Substitutions in a minibinder against a fumarylacetoacetase-like protein

The target is a bacterial fumarylacetoacetase-like C-terminal domain-containing protein.

Target sequence: MVSPSKIVCVGRNYAEHAKELGNPMPEEPLIFLKPPSAVIGDGEPIVLPPQSQRVEHEGEIAVVVGARLKRVGEQQALNGIAGITCANDVTARDLQKTDGQWTRAKGFDTFCPVGPRVVPLKGLGDLSKLELRCRVNGQLRQQGKATDMAFPIPTILCYISRIMTLEPGDLVLTGTPAGIGSLVAGDVVEVEISGVGVLRNPVVAG

Starting binder sequence: SEAEHLEEDLEYLIEVIEKRNPSLARRLRRILKRVKKLRKSGKSKEEKKREVRRILRELRREHRRRPGEFFFVGNSPVPYPQ

All structures and effects on binding described here are computed, not measured.

Q: What does Y12F+Y80I, in the binder's first helix and C-terminal loop, do?

A: Computed binding goes down relative to the starting design, which remains the reference, meaning the best design so far. Binder Y12 rests on target P120, and binder Y80 on target P168. The variant lacks both hydroxyls and cannot be placed reliably, so neither substitution can be singled out.

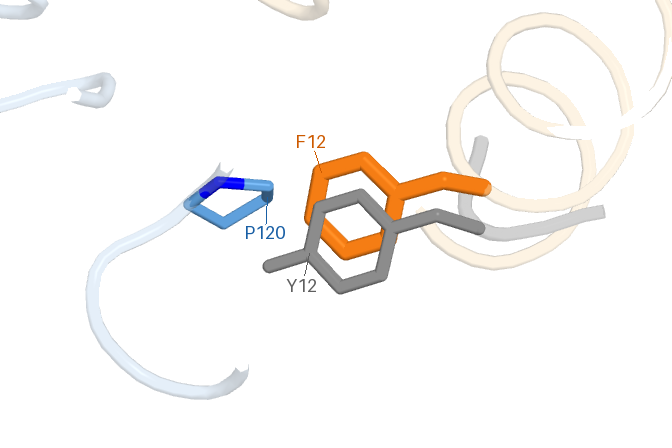
Y12F beside target P120, with the old side chain gray, the new one orange and target residues blue. Throughout, dashed lines are the polar contacts of just the one model drawn; the text goes by what most predictions agree on, which may be fewer bonds.

Q: How does R27Y, in the binder's second helix, fare?

A: It is predicted to be damaging. Binder R27 has no lasting contact with the target, and the tyrosine variant's placement is uncertain, so contacts do not explain the loss.

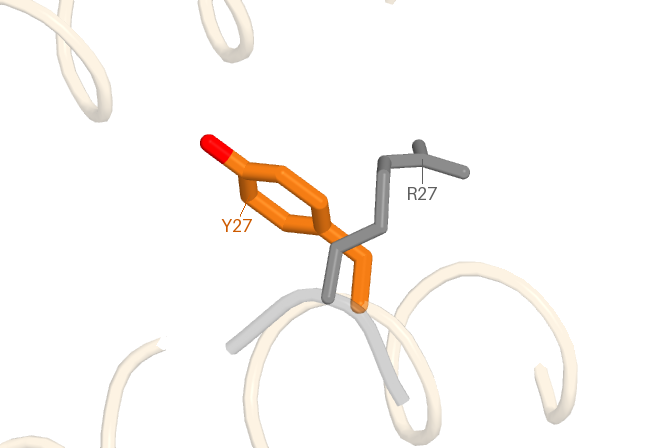
R27Y, with no target residue near enough to draw.

Q: What happens with Y12D in the first helix?

A: Predicted affinity increases greatly, and this variant becomes the reference. Aspartate keeps the tyrosine's contact with target P120 and adds a salt bridge to target R117, which already pairs with binder E8 and D9. The extra negative charge probably suits that arginine. Binder E8 also gains a backbone hydrogen bond to it, while binder E15 and P79 settle against target K122 and P120, respectively.

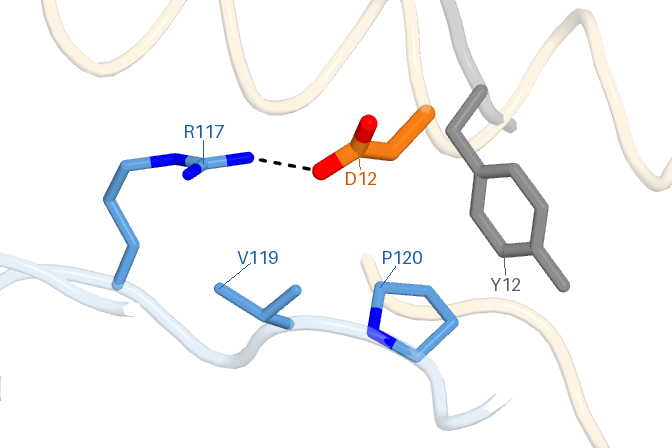
Y12D with target R117, V119 and P120.

Q: What is the effect of F71I in the binder's first strand?

A: It is predicted to destabilize the complex severely. The phenylalanine lies against target V64, G66 and A82, whereas the variant finds no dependable binding position. Isoleucine is also nonpolar, so the ring's size or flat shape seems to matter.

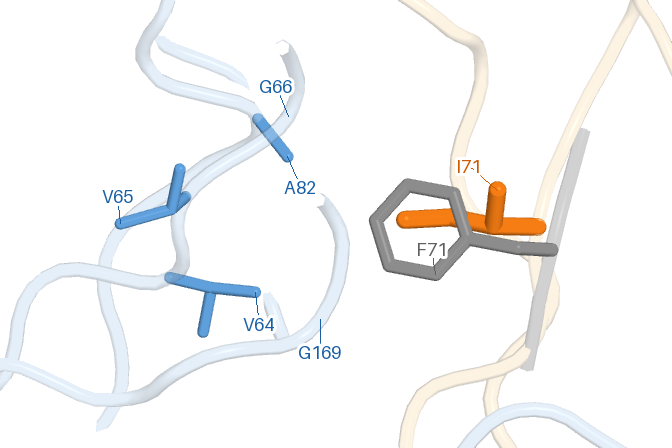
F71I with target V64, G66 and A82.

Q: What about P81L, near the binder's C-terminus?

A: Computed binding goes up, and P81L is carried forward. Leucine keeps proline's contacts with target G66, G80, I81 and A82 and adds a backbone-to-backbone hydrogen bond with G66. Unlike proline, it has a backbone NH to donate, which may explain the gain. Binder V73 also reaches target V64, although binder E15, F71 and P79 lose some packing.

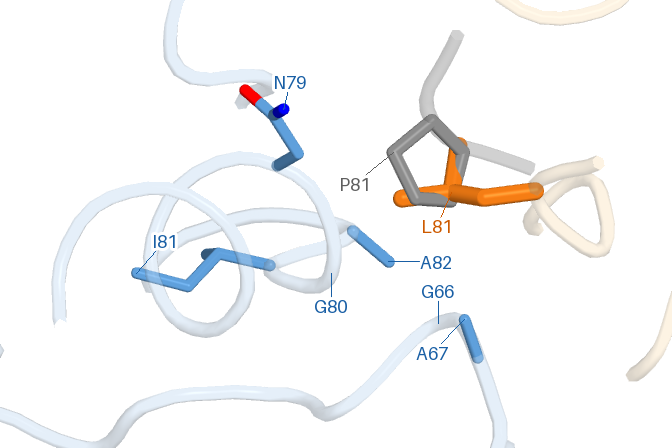
P81L with target G66, G80, I81 and A82.

Q: How does D9Q, in the first helix, compare?

A: Predicted affinity decreases. Glutamine touches target R117 and V118 and hydrogen bonds to the latter's backbone, but the salt bridges from binder positions 9 and 12 to R117 disappear, as does packing by binder E8. The neutral contacts apparently cannot replace the charge pairing.

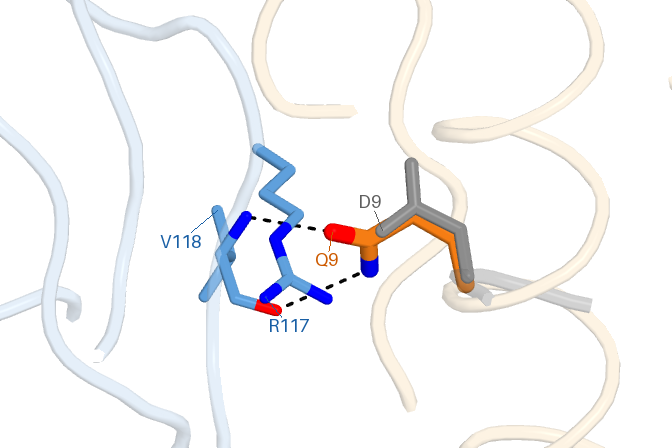
D9Q with target R117 and V118.

Q: What comes of H5E+F70D, in the first helix and first strand?

A: The pair is predicted to be highly damaging. Binder H5 leans on target P116 and R117, while binder F70 has no persistent target contact. With both made acidic, no convincing complex emerges, and either substitution could be responsible.

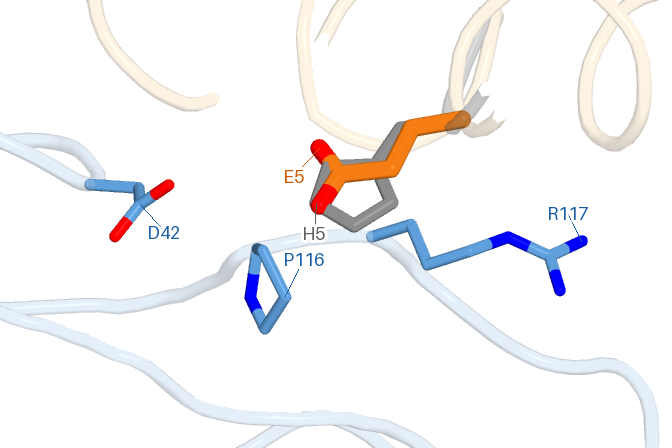
H5E overlaid on the reference pose, with target D42, P116 and R117.

Q: What do the loop substitutions R66Y+Y80I do?

A: They are predicted to be advantageous, and both enter the reference. Binder I80 touches target P168 as the tyrosine did, and binder position 66 makes no consistent contact before or after. Binder R60 now meets target M1, while binder L81 loses target I81 and A82. These shifts do not reveal which substitution helps.

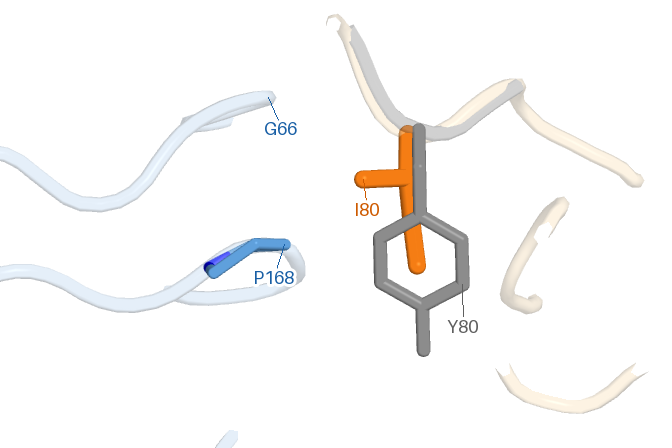
Y80I with target G66 and P168.

Q: How does F71G+V73R, in the first strand, turn out?

A: Computed binding goes down sharply. In the reference, binder F71 covers target V64, P168 and G169, and binder V73 touches target V64 and V118. The variant has no reliable placement. Removing a ring and bringing a charge to this nonpolar surface could each contribute.

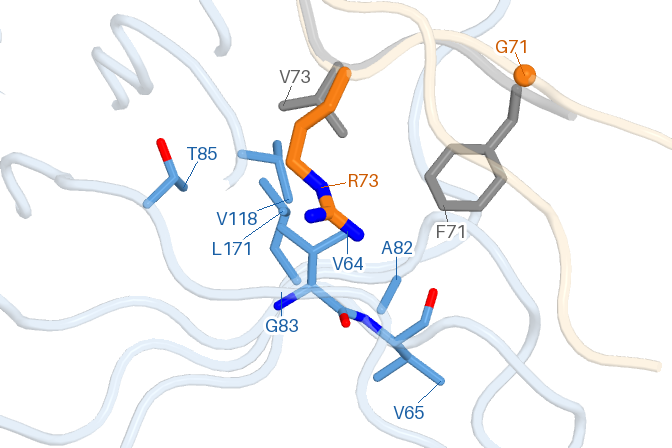
F71G+V73R overlaid on the reference pose, with target V64, A82 and V118.

Q: And F71D, in the same strand?

A: Predicted affinity decreases steeply. The ring that covers target V64, P168 and G169 is gone, and the binding geometry becomes uncertain. A short carboxylate is probably costly to bury there.

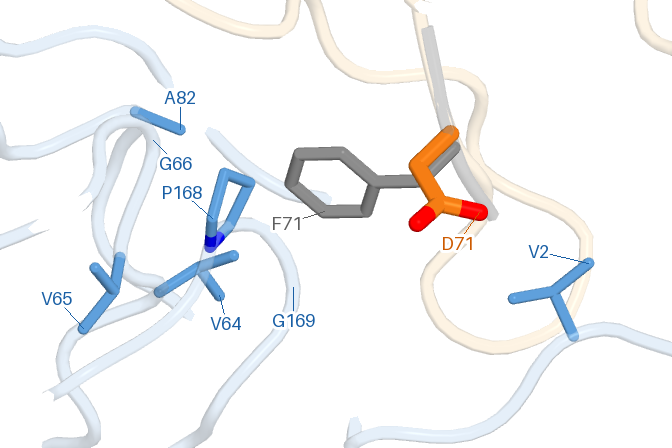
F71D with target V64, P168 and G169.

Q: What follows from H63M+S76Q, in the third helix and second strand?

A: The pair is predicted to be tolerated, with little change, and is not kept. Methionine loses the histidine's contact with target V2. Glutamine trades serine's hydrogen bond to the target P116 backbone for one to V118, and lies against target R117 and V118. Binder H5 loses target P116 and binder E8 lets go of R117, so gains and losses may cancel.

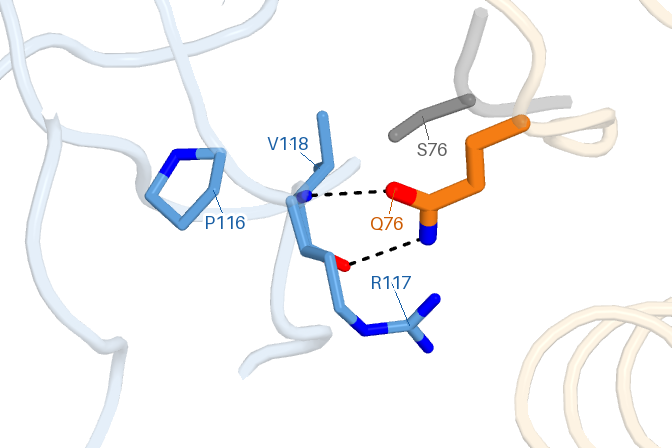
S76Q with target P116, R117 and V118.

Q: What does adding a hydroxyl through F71Y do?

A: It is predicted to destabilize the complex strongly. Tyrosine retains the contacts with target V64, P168 and G169 and adds hydrogen bonds to the backbones of target V65 and G169. Contacts alone do not explain the loss, though stripping water from the hydroxyl may cost more than those bonds repay.

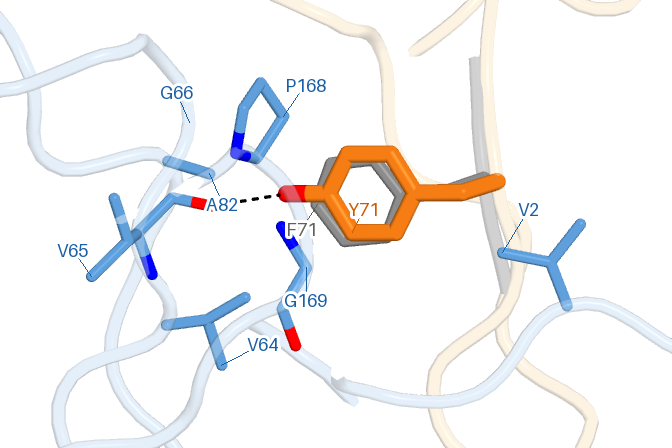
F71Y with target V64, V65, P168 and G169.

Q: How about F71H+I80Y, which restores the original loop tyrosine?

A: Computed binding goes far down. Binder F71 and I80 both adjoin target P168 in the reference, but the variant's contacts cannot be assigned with confidence. This pair alone cannot separate the two effects.

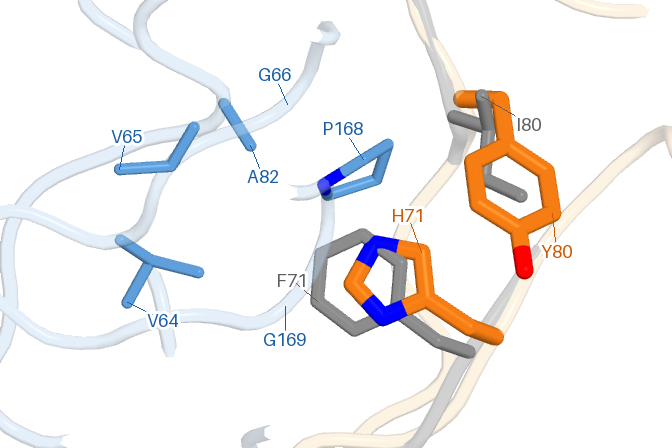
F71H+I80Y with target V64, G66, P168 and G169.

Q: What happens with L81G in the C-terminal loop?

A: Predicted affinity decreases greatly. Glycine preserves the backbone hydrogen bond with target G66 but loses leucine's packing against target G66 and G80. This suggests that the side chain matters in its own right.

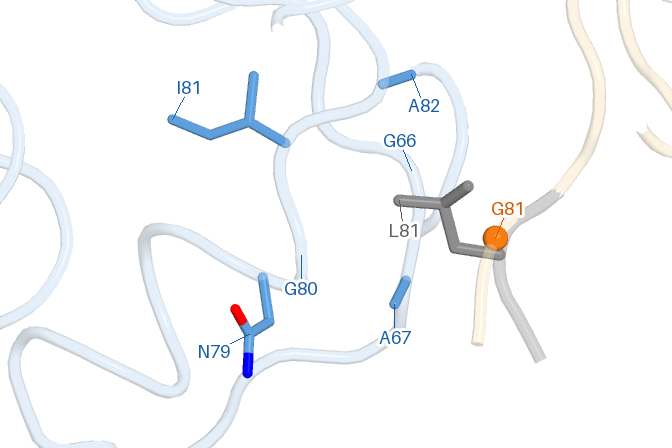
L81G with target G66 and G80.

Q: What does D9E, a longer acid in the first helix, do?

A: Computed binding is about unchanged, and the reference keeps D9. Glutamate touches target R117 and hydrogen bonds to the target V118 backbone, while binder positions 9 and 12 lose their salt bridges. D9Q shifts contacts similarly yet fares worse, so negative charge may help even without direct pairing.

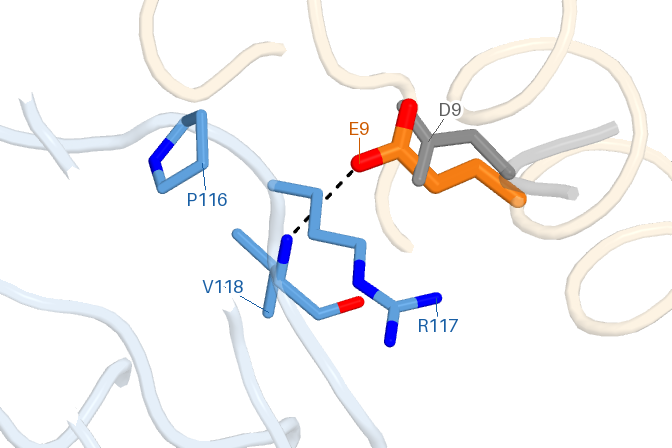
D9E with target P116, R117 and V118.

Q: How does F71H behave alone?

A: It is predicted to be severely damaging, even without I80Y. Histidine still reaches target P168 and G169 but loses target V64. Its smaller, more polar ring probably covers this patch poorly.

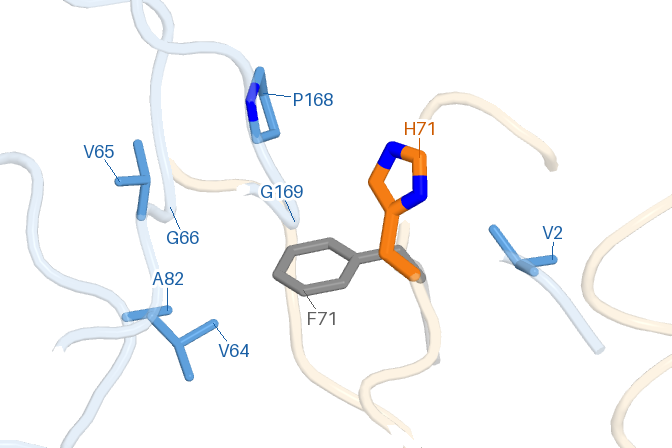
F71H with target V64, P168 and G169.

Q: What results from R60Y+F71K, in the third helix and first strand?

A: Predicted affinity decreases. Of the phenylalanine's partners, lysine keeps only target G169. Tyrosine retains the arginine's contact with target M1 and adds target V2. Binder D9 gains contacts with target R117 and V118, and binder V73 with target L171. These additions may soften the loss of the ring, but neither substitution is tried alone.

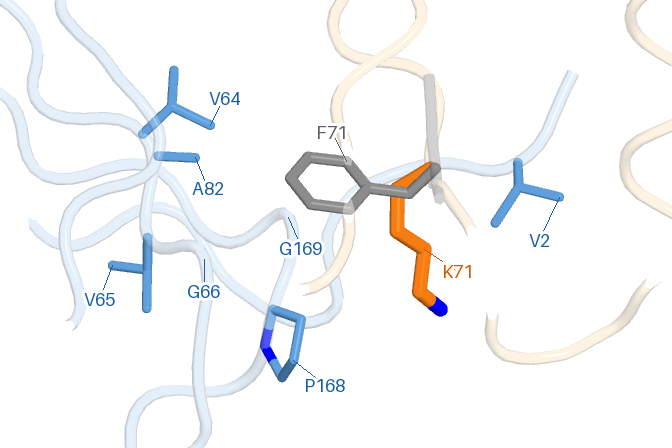
F71K with target V2, V64, P168 and G169.

Q: What about E8Q+L81S, in the first helix and C-terminal loop?

A: Together they are predicted to destabilize the complex greatly. Glutamine stays against target R117 without the salt bridge. Serine keeps the backbone bond to target G66 but rests on target A67 instead of G66 and G80. Lost charge pairing and lost nonpolar bulk are both plausible causes.

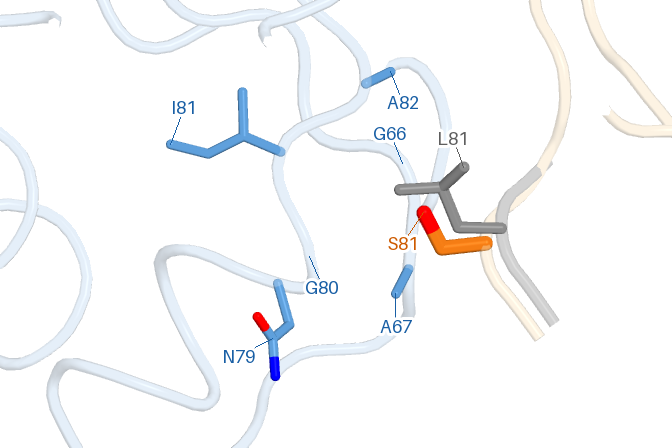
L81S with target G66, A67 and G80.

Q: Which design is best overall?

A: It carries Y12D+R66Y+Y80I+P81L. Its predicted affinity is far above that of the starting design, and its interface is modelled with confidence.

Final binder sequence: SEAEHLEEDLEDLIEVIEKRNPSLARRLRRILKRVKKLRKSGKSKEEKKREVRRILRELRREHRRYPGEFFFVGNSPVPILQ

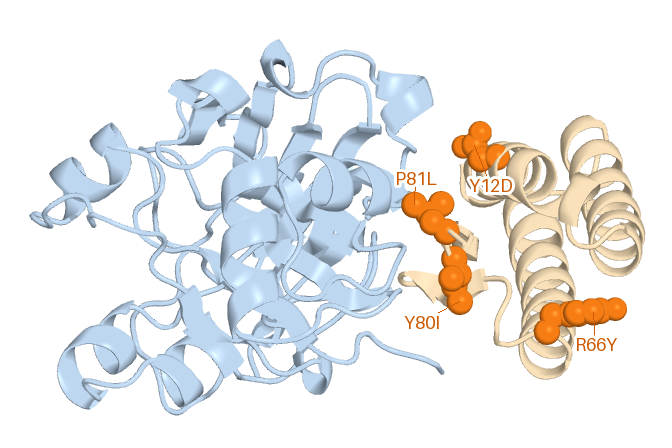
The final complex, with the target pale blue, the binder pale orange and side chains that differ from the start as orange spheres.

Q: What does this target want from a binder?

A: The predictions favor an acidic helix face, with binder E8, D9 and D12 around target R117 and binder E15 opposite target K122. Aspartate at binder position 12 brings the largest computed gain, and position 9 accepts either acid.

They also favor nonpolar cover nearby. Phenylalanine at binder position 71, against target V64, P168 and G169, outperforms every replacement tried. Leucine at binder position 81 combines a backbone bond to target G66 with side-chain packing. Binder V73 and V78 cover target V118 and binder I80 meets target P168, though their separate contributions are untested.

The predictions argue against neutralizing binder D9, removing the side chain of binder L81, or making binder F71 smaller, charged or more polar, even when the change adds hydrogen bonds.